# Side-chain recognition in a minibinder for a HupH domain protein

The target is the HupH hydrogenase expression protein C-terminal domain-containing protein from Pseudomonadota.

Target sequence: MPLPHGHAGSANALEELKSHIATGNARPVLTEVLAALDRLLDSGEATTIDLGAFPFGPGDERLLDELLGPGEVTATIEALGRSIVAETGVPGVWRIDHFDERGETLSRFIEVTLIPDILKTQQGDAAQGRADLAERLAAFDARSPGGQAHD

Starting binder sequence: SKEEIIEKFQRVFEQLVNTPLSDPEHRILKREVQALMKELWKMGVGQEFFNPYYHEYRRFMRRQR

This is the structural model for those sequences.
């Protein structure tokens, strides 16, 4: 249905029309996802698609979500604001959405990969984690009555 | 320029992770970092650039405990 012509009577009417804007860029994004899946399957190459690099409105978002569908895996990261990492209904195709403190969109990506890197524990962080846990365990052991030798 | 914004982001991010959570300035710096990240994202800076900063902020959070 074509958008109405003529003067909008209020700011609310204009904002409602803007919320349905589609730029036609959902299909090119999905075509790129197919190519990225080919690369993933062929060589293990991960691909990131930046949804802020081109016009991409709510109508494009809706079509993208419709064709990709929901998946079973979702992660939330609380760091520089809230981040939501969700596998879509297409395995290996992930949505990554970052938000600011007010809940407004900070950035949006599609990643085509077996597992997004932002979810991976870094090796150095795991090494520090091991050291921290060992220290906590030693402190716990020192609270034992009688001061037994470590076993 | 994009390069200038990257430099500013990195400078403010360094300030951020050296400012304790209990300091009221931390929240101000965090908002500034987020604004710069949004600008960079709109200029085509991808997740691979931001990943190390998300990991570093998590390291900062662990230090606060």
């Amino acid at each position: 249905m074509p958008l109405p012509h003529g003067h909008a009577g209020s700011a609310n009417a204009l904002e409602e029309l803007k919320s349905h804007i589609a730029t036609g860029n959902a299909r090119p994004v999905l075509t790129e996802v197919l190519a990225a899946l080919d690369r993933l399957l062929d060589s293990g190459e991960a691909t990131t698609i930046d949804l802020g690099a081109f016009p991409f409105g709510p109508g494009d978002e809706r079509l993208l979500d419709e064709l990709l569908g929901p998946g079973e895996v979702t992660a939330t990261i609380e760091a520089l604001g809230r981040s939501i990492v969700a596998e879509t209904g297409v395995p290996g195709v992930w949505r990554i959405d970052h938000f600011d403190e007010r809940g407004e969109t900070l950035s949006r990506f599609i990643e085509v990969t077996l597992i997004p890197d932002i979810l991976k524990t870094q090796q150095g962080d795991a090494a520090q984690g091991r050291a921290d846990l060992a220290e906590r365990l030693a402190a716990f052991d020192a609270r034992s009555p009688g001061g037994q030798a470590h076993d | 320029s994009k390069e200038e914004i990257i430099e500013k982001f990195q400078r403010v991010f360094e300030q951020l992770v050296n400012t304790p959570l209990s300091d009221p300035e931390h929240r101000i710096l965090k908002r500034e970092v987020q604004a710069l990240m949004k600008e960079l994202w709109k200029m085509g800076v991808g997740q691979e650039f931001f990943n190390p900063y998300y990991h570093e902020y998590r390291r900062f959070m662990r230090r606060q405990r």

All structures and binding effects described here are computed predictions, not measurements.

## Round 1: N51F+Y57A

N51F+Y57A, both in the binder's third helix, leaves predicted binding about the same. Phe51 keeps the asparagine's contact with target Ile118 and adds Asp117. Ala57 still meets the target's Ala79 and Leu80, suggesting that the tyrosine ring is dispensable. The starting design remains the current lead.

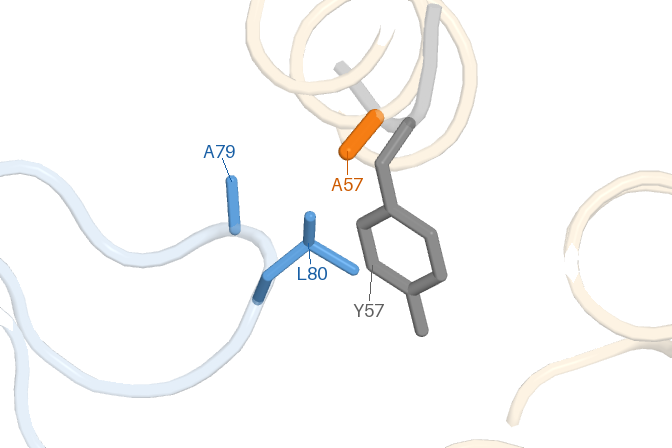
Y57A beside target Ala79 and Leu80, with the old side chain gray, the new one orange and target residues blue. Throughout, dashed lines are the polar contacts of just the one model drawn; the text counts only contacts that most of the models share.

## Round 2: L16F+R31V

With L16F+R31V, the binder is predicted to bind more weakly. In helix 1, Phe16 rests against target Leu80, which leucine only grazes; in helix 2, Val31 gives up arginine's marginal contact with target Glu101. Binder Trp41 also loses its hydrogen bonds to target Asp50 and the Arg108 backbone. Neither mutation is kept.

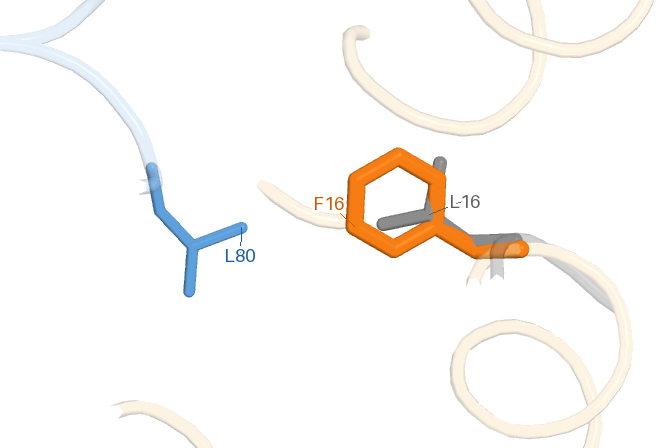
L16F beside target Leu80.

## Round 3: Q34K+W41R

Q34K+W41R, in helix 2, is expected to reduce affinity and is discarded. In the current lead, Gln34 lies against target Asp100 and Leu106, while Trp41 covers target Asp50, Gly52 and the strand from Leu106 to Phe109. Losing that broad ring may be costly, but the mutant cannot be placed reliably on the target, so its contacts are unknown.

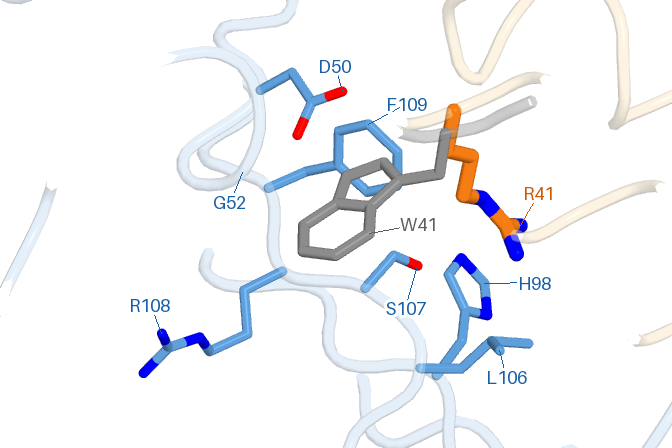
W41R with target Asp50, Leu106, Ser107 and Phe109.

## Round 4: R31H+Q47R

R31H+Q47R comes out level in the prediction. In helix 3, Arg47 preserves glutamine's hydrogen bond to target His98 and contact with Phe109, adding packing against Thr48 and Ile96 and a salt bridge to Glu111. The cost of removing water from the charges may offset these gains. Binder His31, like arginine, only brushes target Glu101. The current lead stands.

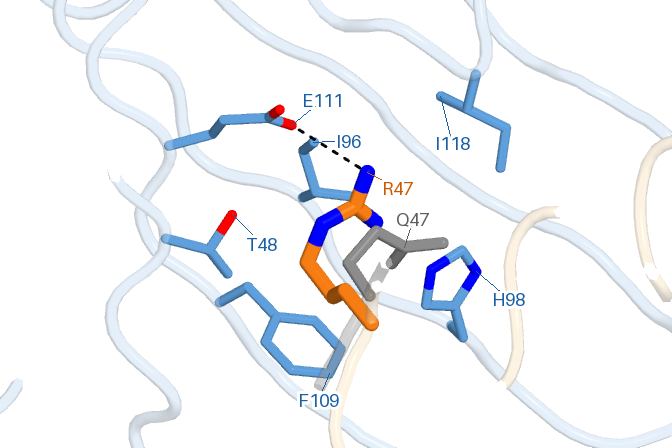
Q47R among target Thr48, Ile96, His98, Phe109 and Glu111.

## Round 5: Q47V+R62E

After Q47V+R62E, predicted affinity is essentially unchanged. Binder Val47 touches target Thr48 and Phe109 but cannot hydrogen-bond to His98. Near the end of helix 3, Glu62 forfeits arginine's salt bridge to target Asp125. Either that bridge matters little or other changes, including new hydrogen bonds elsewhere, compensate. The pair is not retained.

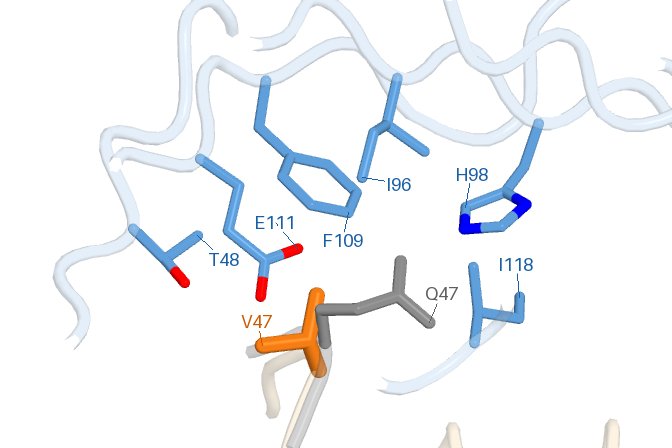
Q47V near target Thr48, His98 and Phe109.

## Round 6: K30I+R62N

K30I+R62N makes no appreciable difference to predicted binding. Ile30, in helix 2, lacks lysine's hydrogen bond to the backbone of target Ala79, and binder Asn62 loses the salt bridge to target Asp125. A second loss of that bridge without a net penalty suggests it is secondary. The starting design is still the current lead.

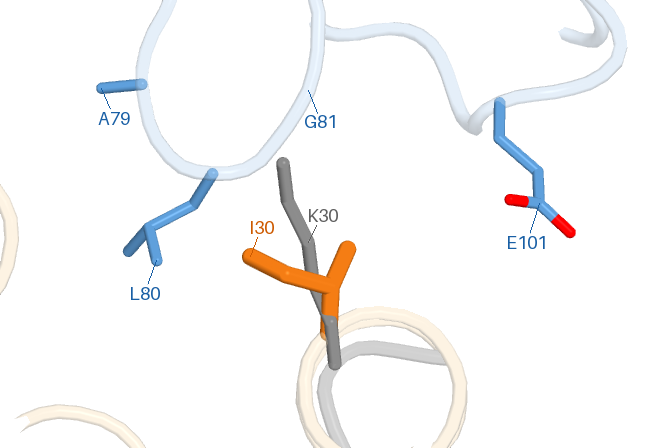
K30I near target Ala79, Leu80 and Glu101.

## Round 7: Q47L+M61Q

Q47L+M61Q, in helix 3, is predicted to stabilize the complex. Leu47 trades the hydrogen bond to target His98 for packing across Thr48, Ile96, Phe109 and Glu111, a partly hydrophobic strand surface that plausibly suits leucine. Where methionine has no lasting contact, binder Gln61 hydrogen-bonds to the backbone of target Glu78 and touches Ala79. Either mutation could be responsible, and both enter the current lead.

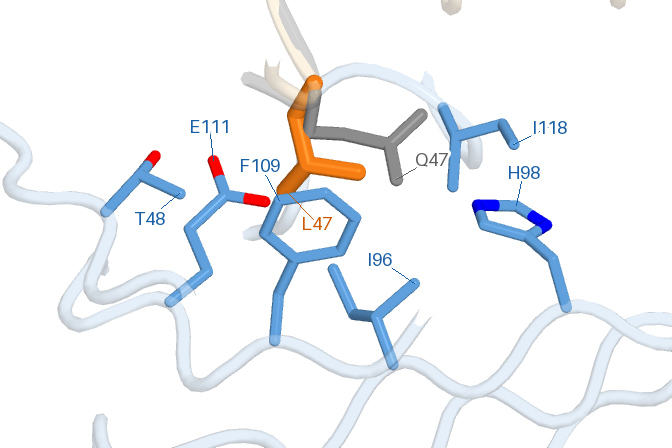
Q47L among target Thr48, Ile96, Phe109 and Glu111.

## Round 8: R27L+Y57A

With R27L+Y57A, predicted binding is stronger, and both mutations are kept. In helix 2, Leu27 replaces a salt bridge to target Glu101 with simple packing. Binder Ala57 retains contact with target Ala79 and Leu80. These contacts do not explain the gain, and because Y57A has a different partner and background in round 1, neither mutation can be singled out.

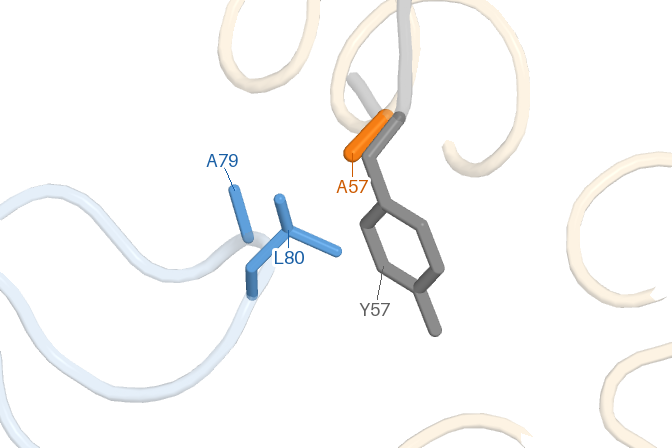
Y57A beside target Ala79 and Leu80.

## Round 9: W41R+G46V

W41R+G46V is predicted to destabilize the complex greatly. Binder Arg41 forms a salt bridge to target Asp50 and hydrogen bonds to the Gly52 and Leu106 backbones, but loses tryptophan's packing against Leu106 and Phe109. Polar links appear to be poor substitutes for covering these hydrophobic side chains. Val46 makes no sustained target contact and might strain a binder loop suited to glycine. Both are dropped.

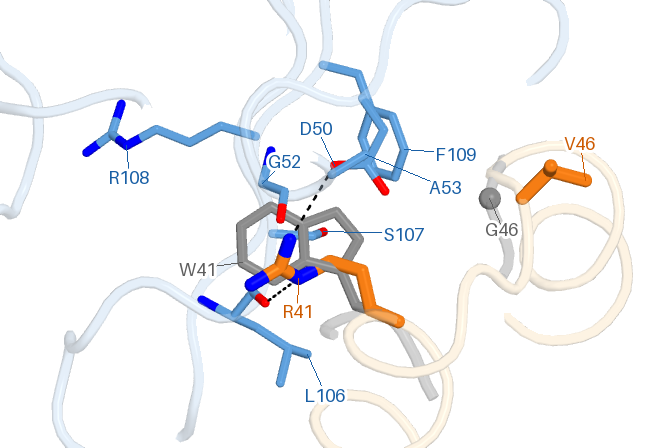
W41R+G46V with target Asp50, Gly52, Leu106 and Phe109.

## Round 10: S1G+W41F

S1G+W41F is expected to enhance affinity, and the variant becomes the current lead. Binder Phe41 covers the same target residues as tryptophan: Leu106, Ser107 and Phe109. The binder's first residue stays off the interface as either serine or glycine. A better fit of the smaller ring is plausible, although the mutations are not tested separately.

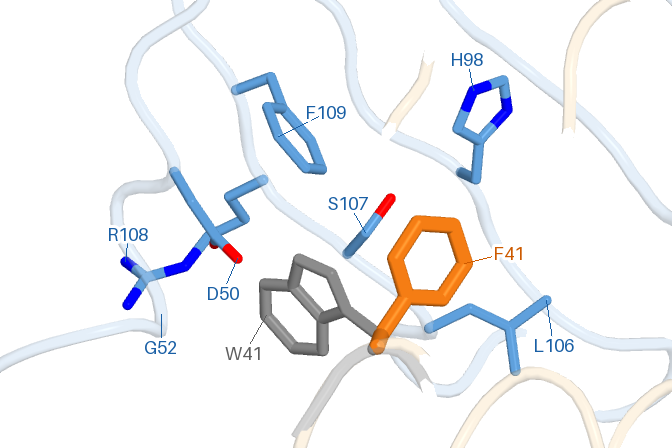
W41F beside target Leu106, Ser107 and Phe109.

## Round 11: L47V+Y54K

L47V+Y54K comes out far behind in the prediction and is set aside. Tyr54, in helix 3, lies against target Leu80, His98 and Ile118 and hydrogen-bonds to His98. Lysine keeps only Ile118 of these, bonding instead to target Ser83 and the Ala79 backbone. Binder Val47 exchanges target Ile96 for Thr48. Loss of the ring probably matters, though shortening Leu47 may contribute.

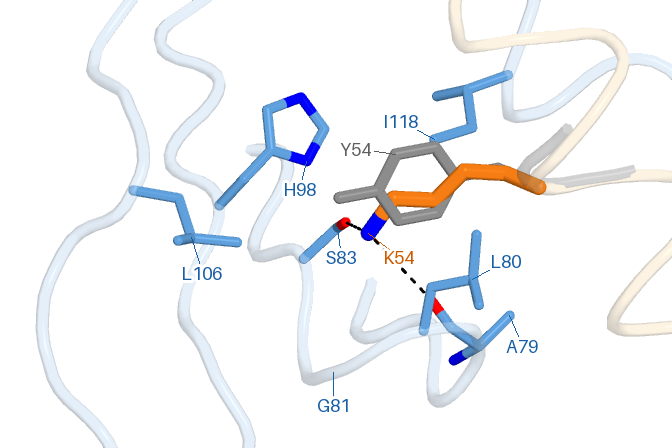
Y54K among target Ala79, Leu80, Ser83, His98 and Ile118.

## Round 12: L27I+Y54L

The L27I+Y54L variant is predicted to bind more weakly. Binder Ile27 meets target Glu101 just as leucine does. Binder Leu54 preserves hydrophobic contact with target Leu80 and Ile118 but loses both packing and hydrogen bonding with His98, suggesting that this site rewards tyrosine's reach and hydroxyl group. The current lead is unchanged.

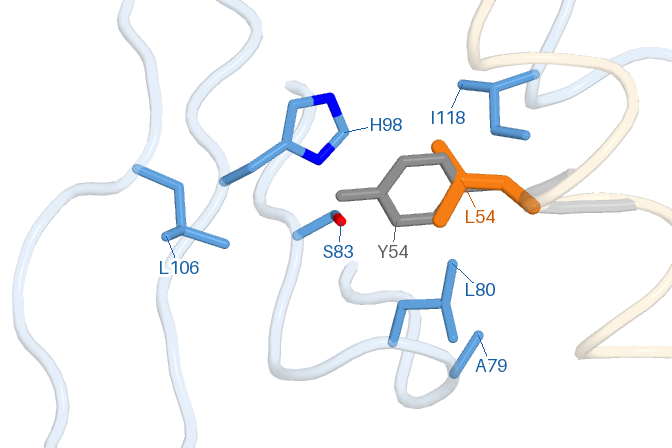
Y54L near target Leu80, His98 and Ile118.

## Round 13: R31K+F41Y

For R31K+F41Y, predicted binding roughly matches that of the current lead. Binder Tyr41 keeps the ring's packing and adds a hydrogen bond to target Ser107. Binder Lys31 touches target Glu101, whereas arginine sits near the target's similarly charged Arg102. The extra hydrogen bond may merely replace one with water. Neither mutation is adopted.

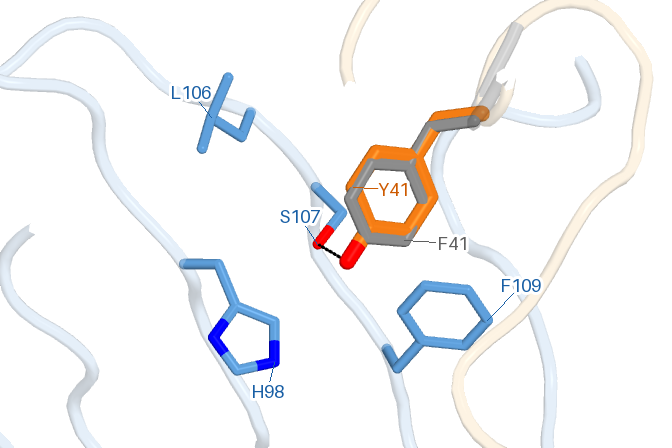
F41Y beside target Leu106, Ser107 and Phe109.

## Round 14: H55R+R58N

H55R+R58N, in helix 3, is expected to reduce affinity. Arg55 keeps histidine's packing against target Ile118 and Gln122 and gains a salt bridge to Asp117, but loses the hydrogen bond to Gln122. The binder's shorter Asn58 leaves target Ile77 and only skims Glu78 and Ala79. Either loss could outweigh the new bridge, and the pair is rejected.

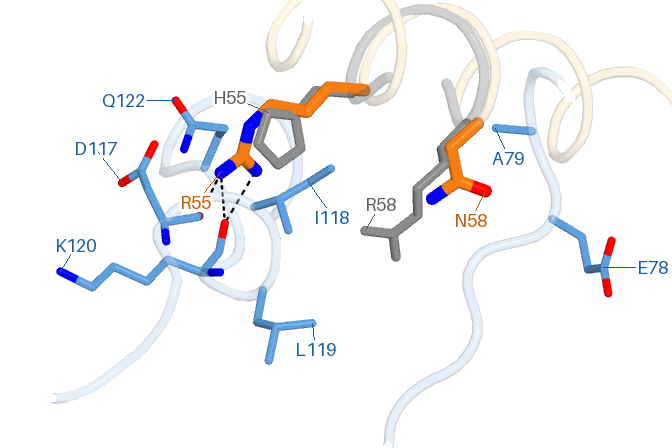
H55R+R58N with target Glu78, Ala79, Asp117, Ile118 and Gln122.

## Round 15: K38Y+F41L

With K38Y+F41L in helix 2, predicted binding is weaker. Tyr38 meets target Leu106 as lysine does, and binder Leu41 keeps phenylalanine's partners, though perhaps covering them less well than a flat ring. Elsewhere, binder Lys30 loses its hydrogen bond to target Ala79, and binder Gln34 leaves target Leu106. The current lead holds.

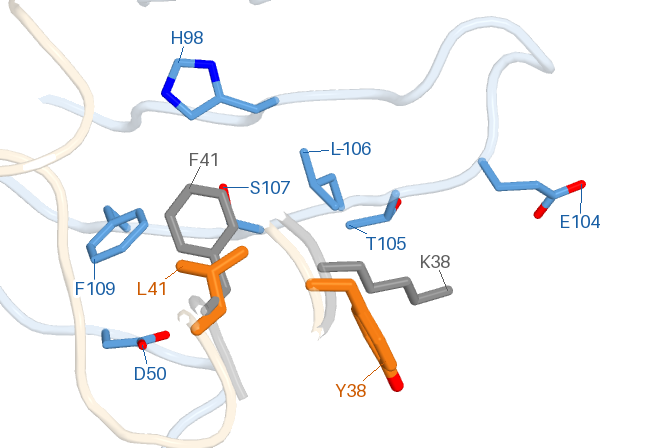
K38Y+F41L near target Leu106, Ser107 and Phe109.

## Round 16: F41A+N51G

The F41A+N51G variant is predicted to bind far more weakly and is not kept. Binder Ala41 scarcely reaches target Leu106 and abandons Ser107 and Phe109, consistent with a need for bulk here. Binder Gly51 loses only faint contacts with target Asp117 and Ile118, but its flexibility may also loosen helix 3.

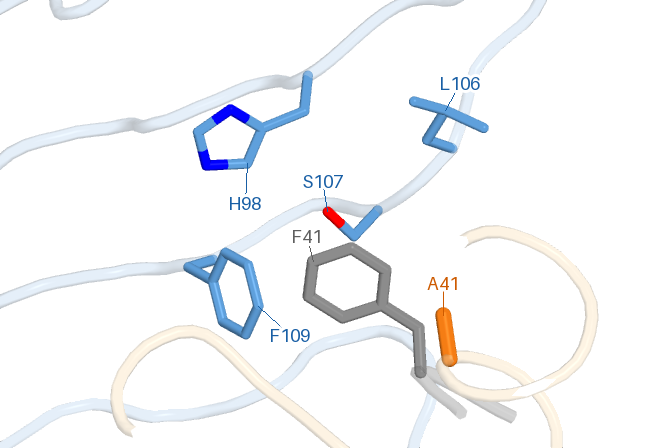
F41A with target Leu106, Ser107 and Phe109.

## Round 17: F13I+Q34R

F13I+Q34R is expected to reduce affinity sharply. Ile13, in helix 1, still touches target Leu80. Binder Arg34 loses glutamine's hydrogen bonds to the target's Leu80 and Glu101 backbones and its contact with Leu106, while bringing positive charge near Arg102. Binder Leu27 and Lys30 lose contacts too, suggesting a wider disturbance along the target loops. Neither mutation is carried forward.

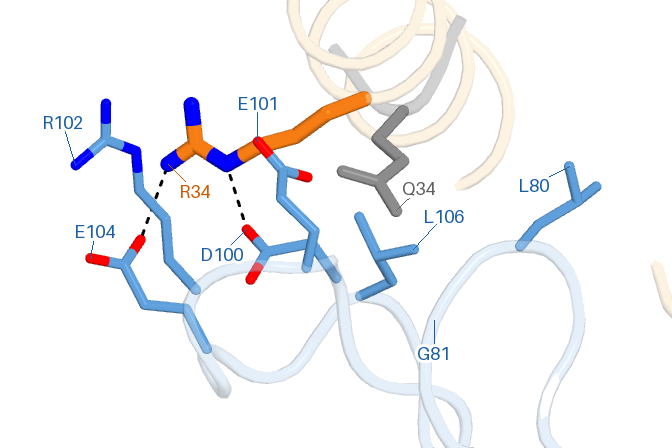
Q34R among target Leu80, Asp100, Glu101, Arg102 and Leu106.

## The resulting design

The best design is the one from round 10, carrying S1G+R27L+W41F+Q47L+Y57A+M61Q. It is predicted to bind far more tightly than the starting design, and its interface is modelled with confidence.

Final binder sequence: GKEEIIEKFQRVFEQLVNTPLSDPEHLILKREVQALMKELFKMGVGLEFFNPYYHEARRFQRRQR

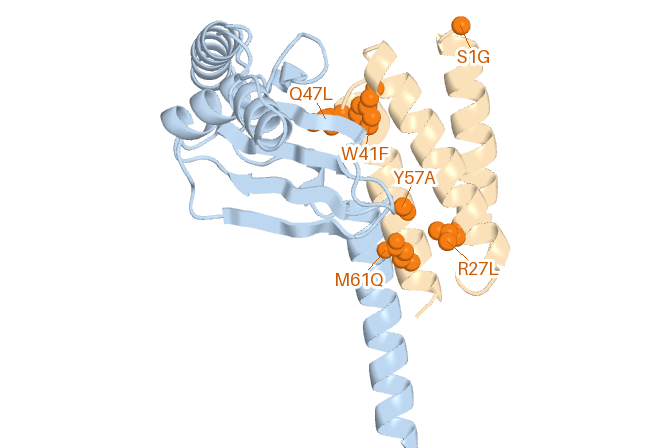
The whole final complex, with the target pale blue, the binder pale orange and side chains that differ from the start as orange spheres.

## What the target wants from a binder

The predictions favor two aromatic anchors: phenylalanine or tyrosine at binder position 41, over target Leu106, Ser107 and Phe109, and tyrosine at binder position 54, against target Leu80, His98 and Ile118. Around them, they favor Leu47 for hydrophobic packing together with Gln61 for a backbone hydrogen bond, and Leu27 together with a small Ala57. They also support retaining the binder's Gln34 and His55 for hydrogen bonding, and its Phe13 and Arg58 for packing. Because mutations come in pairs, these individual roles are inferences.

The predictions disfavor variants with basic or nonaromatic side chains at either anchor, or with positive charge at binder position 34, near target Arg102. Extra salt bridges bring no evident advantage here, so they are best not gained at the expense of aromatic packing or existing hydrogen bonds.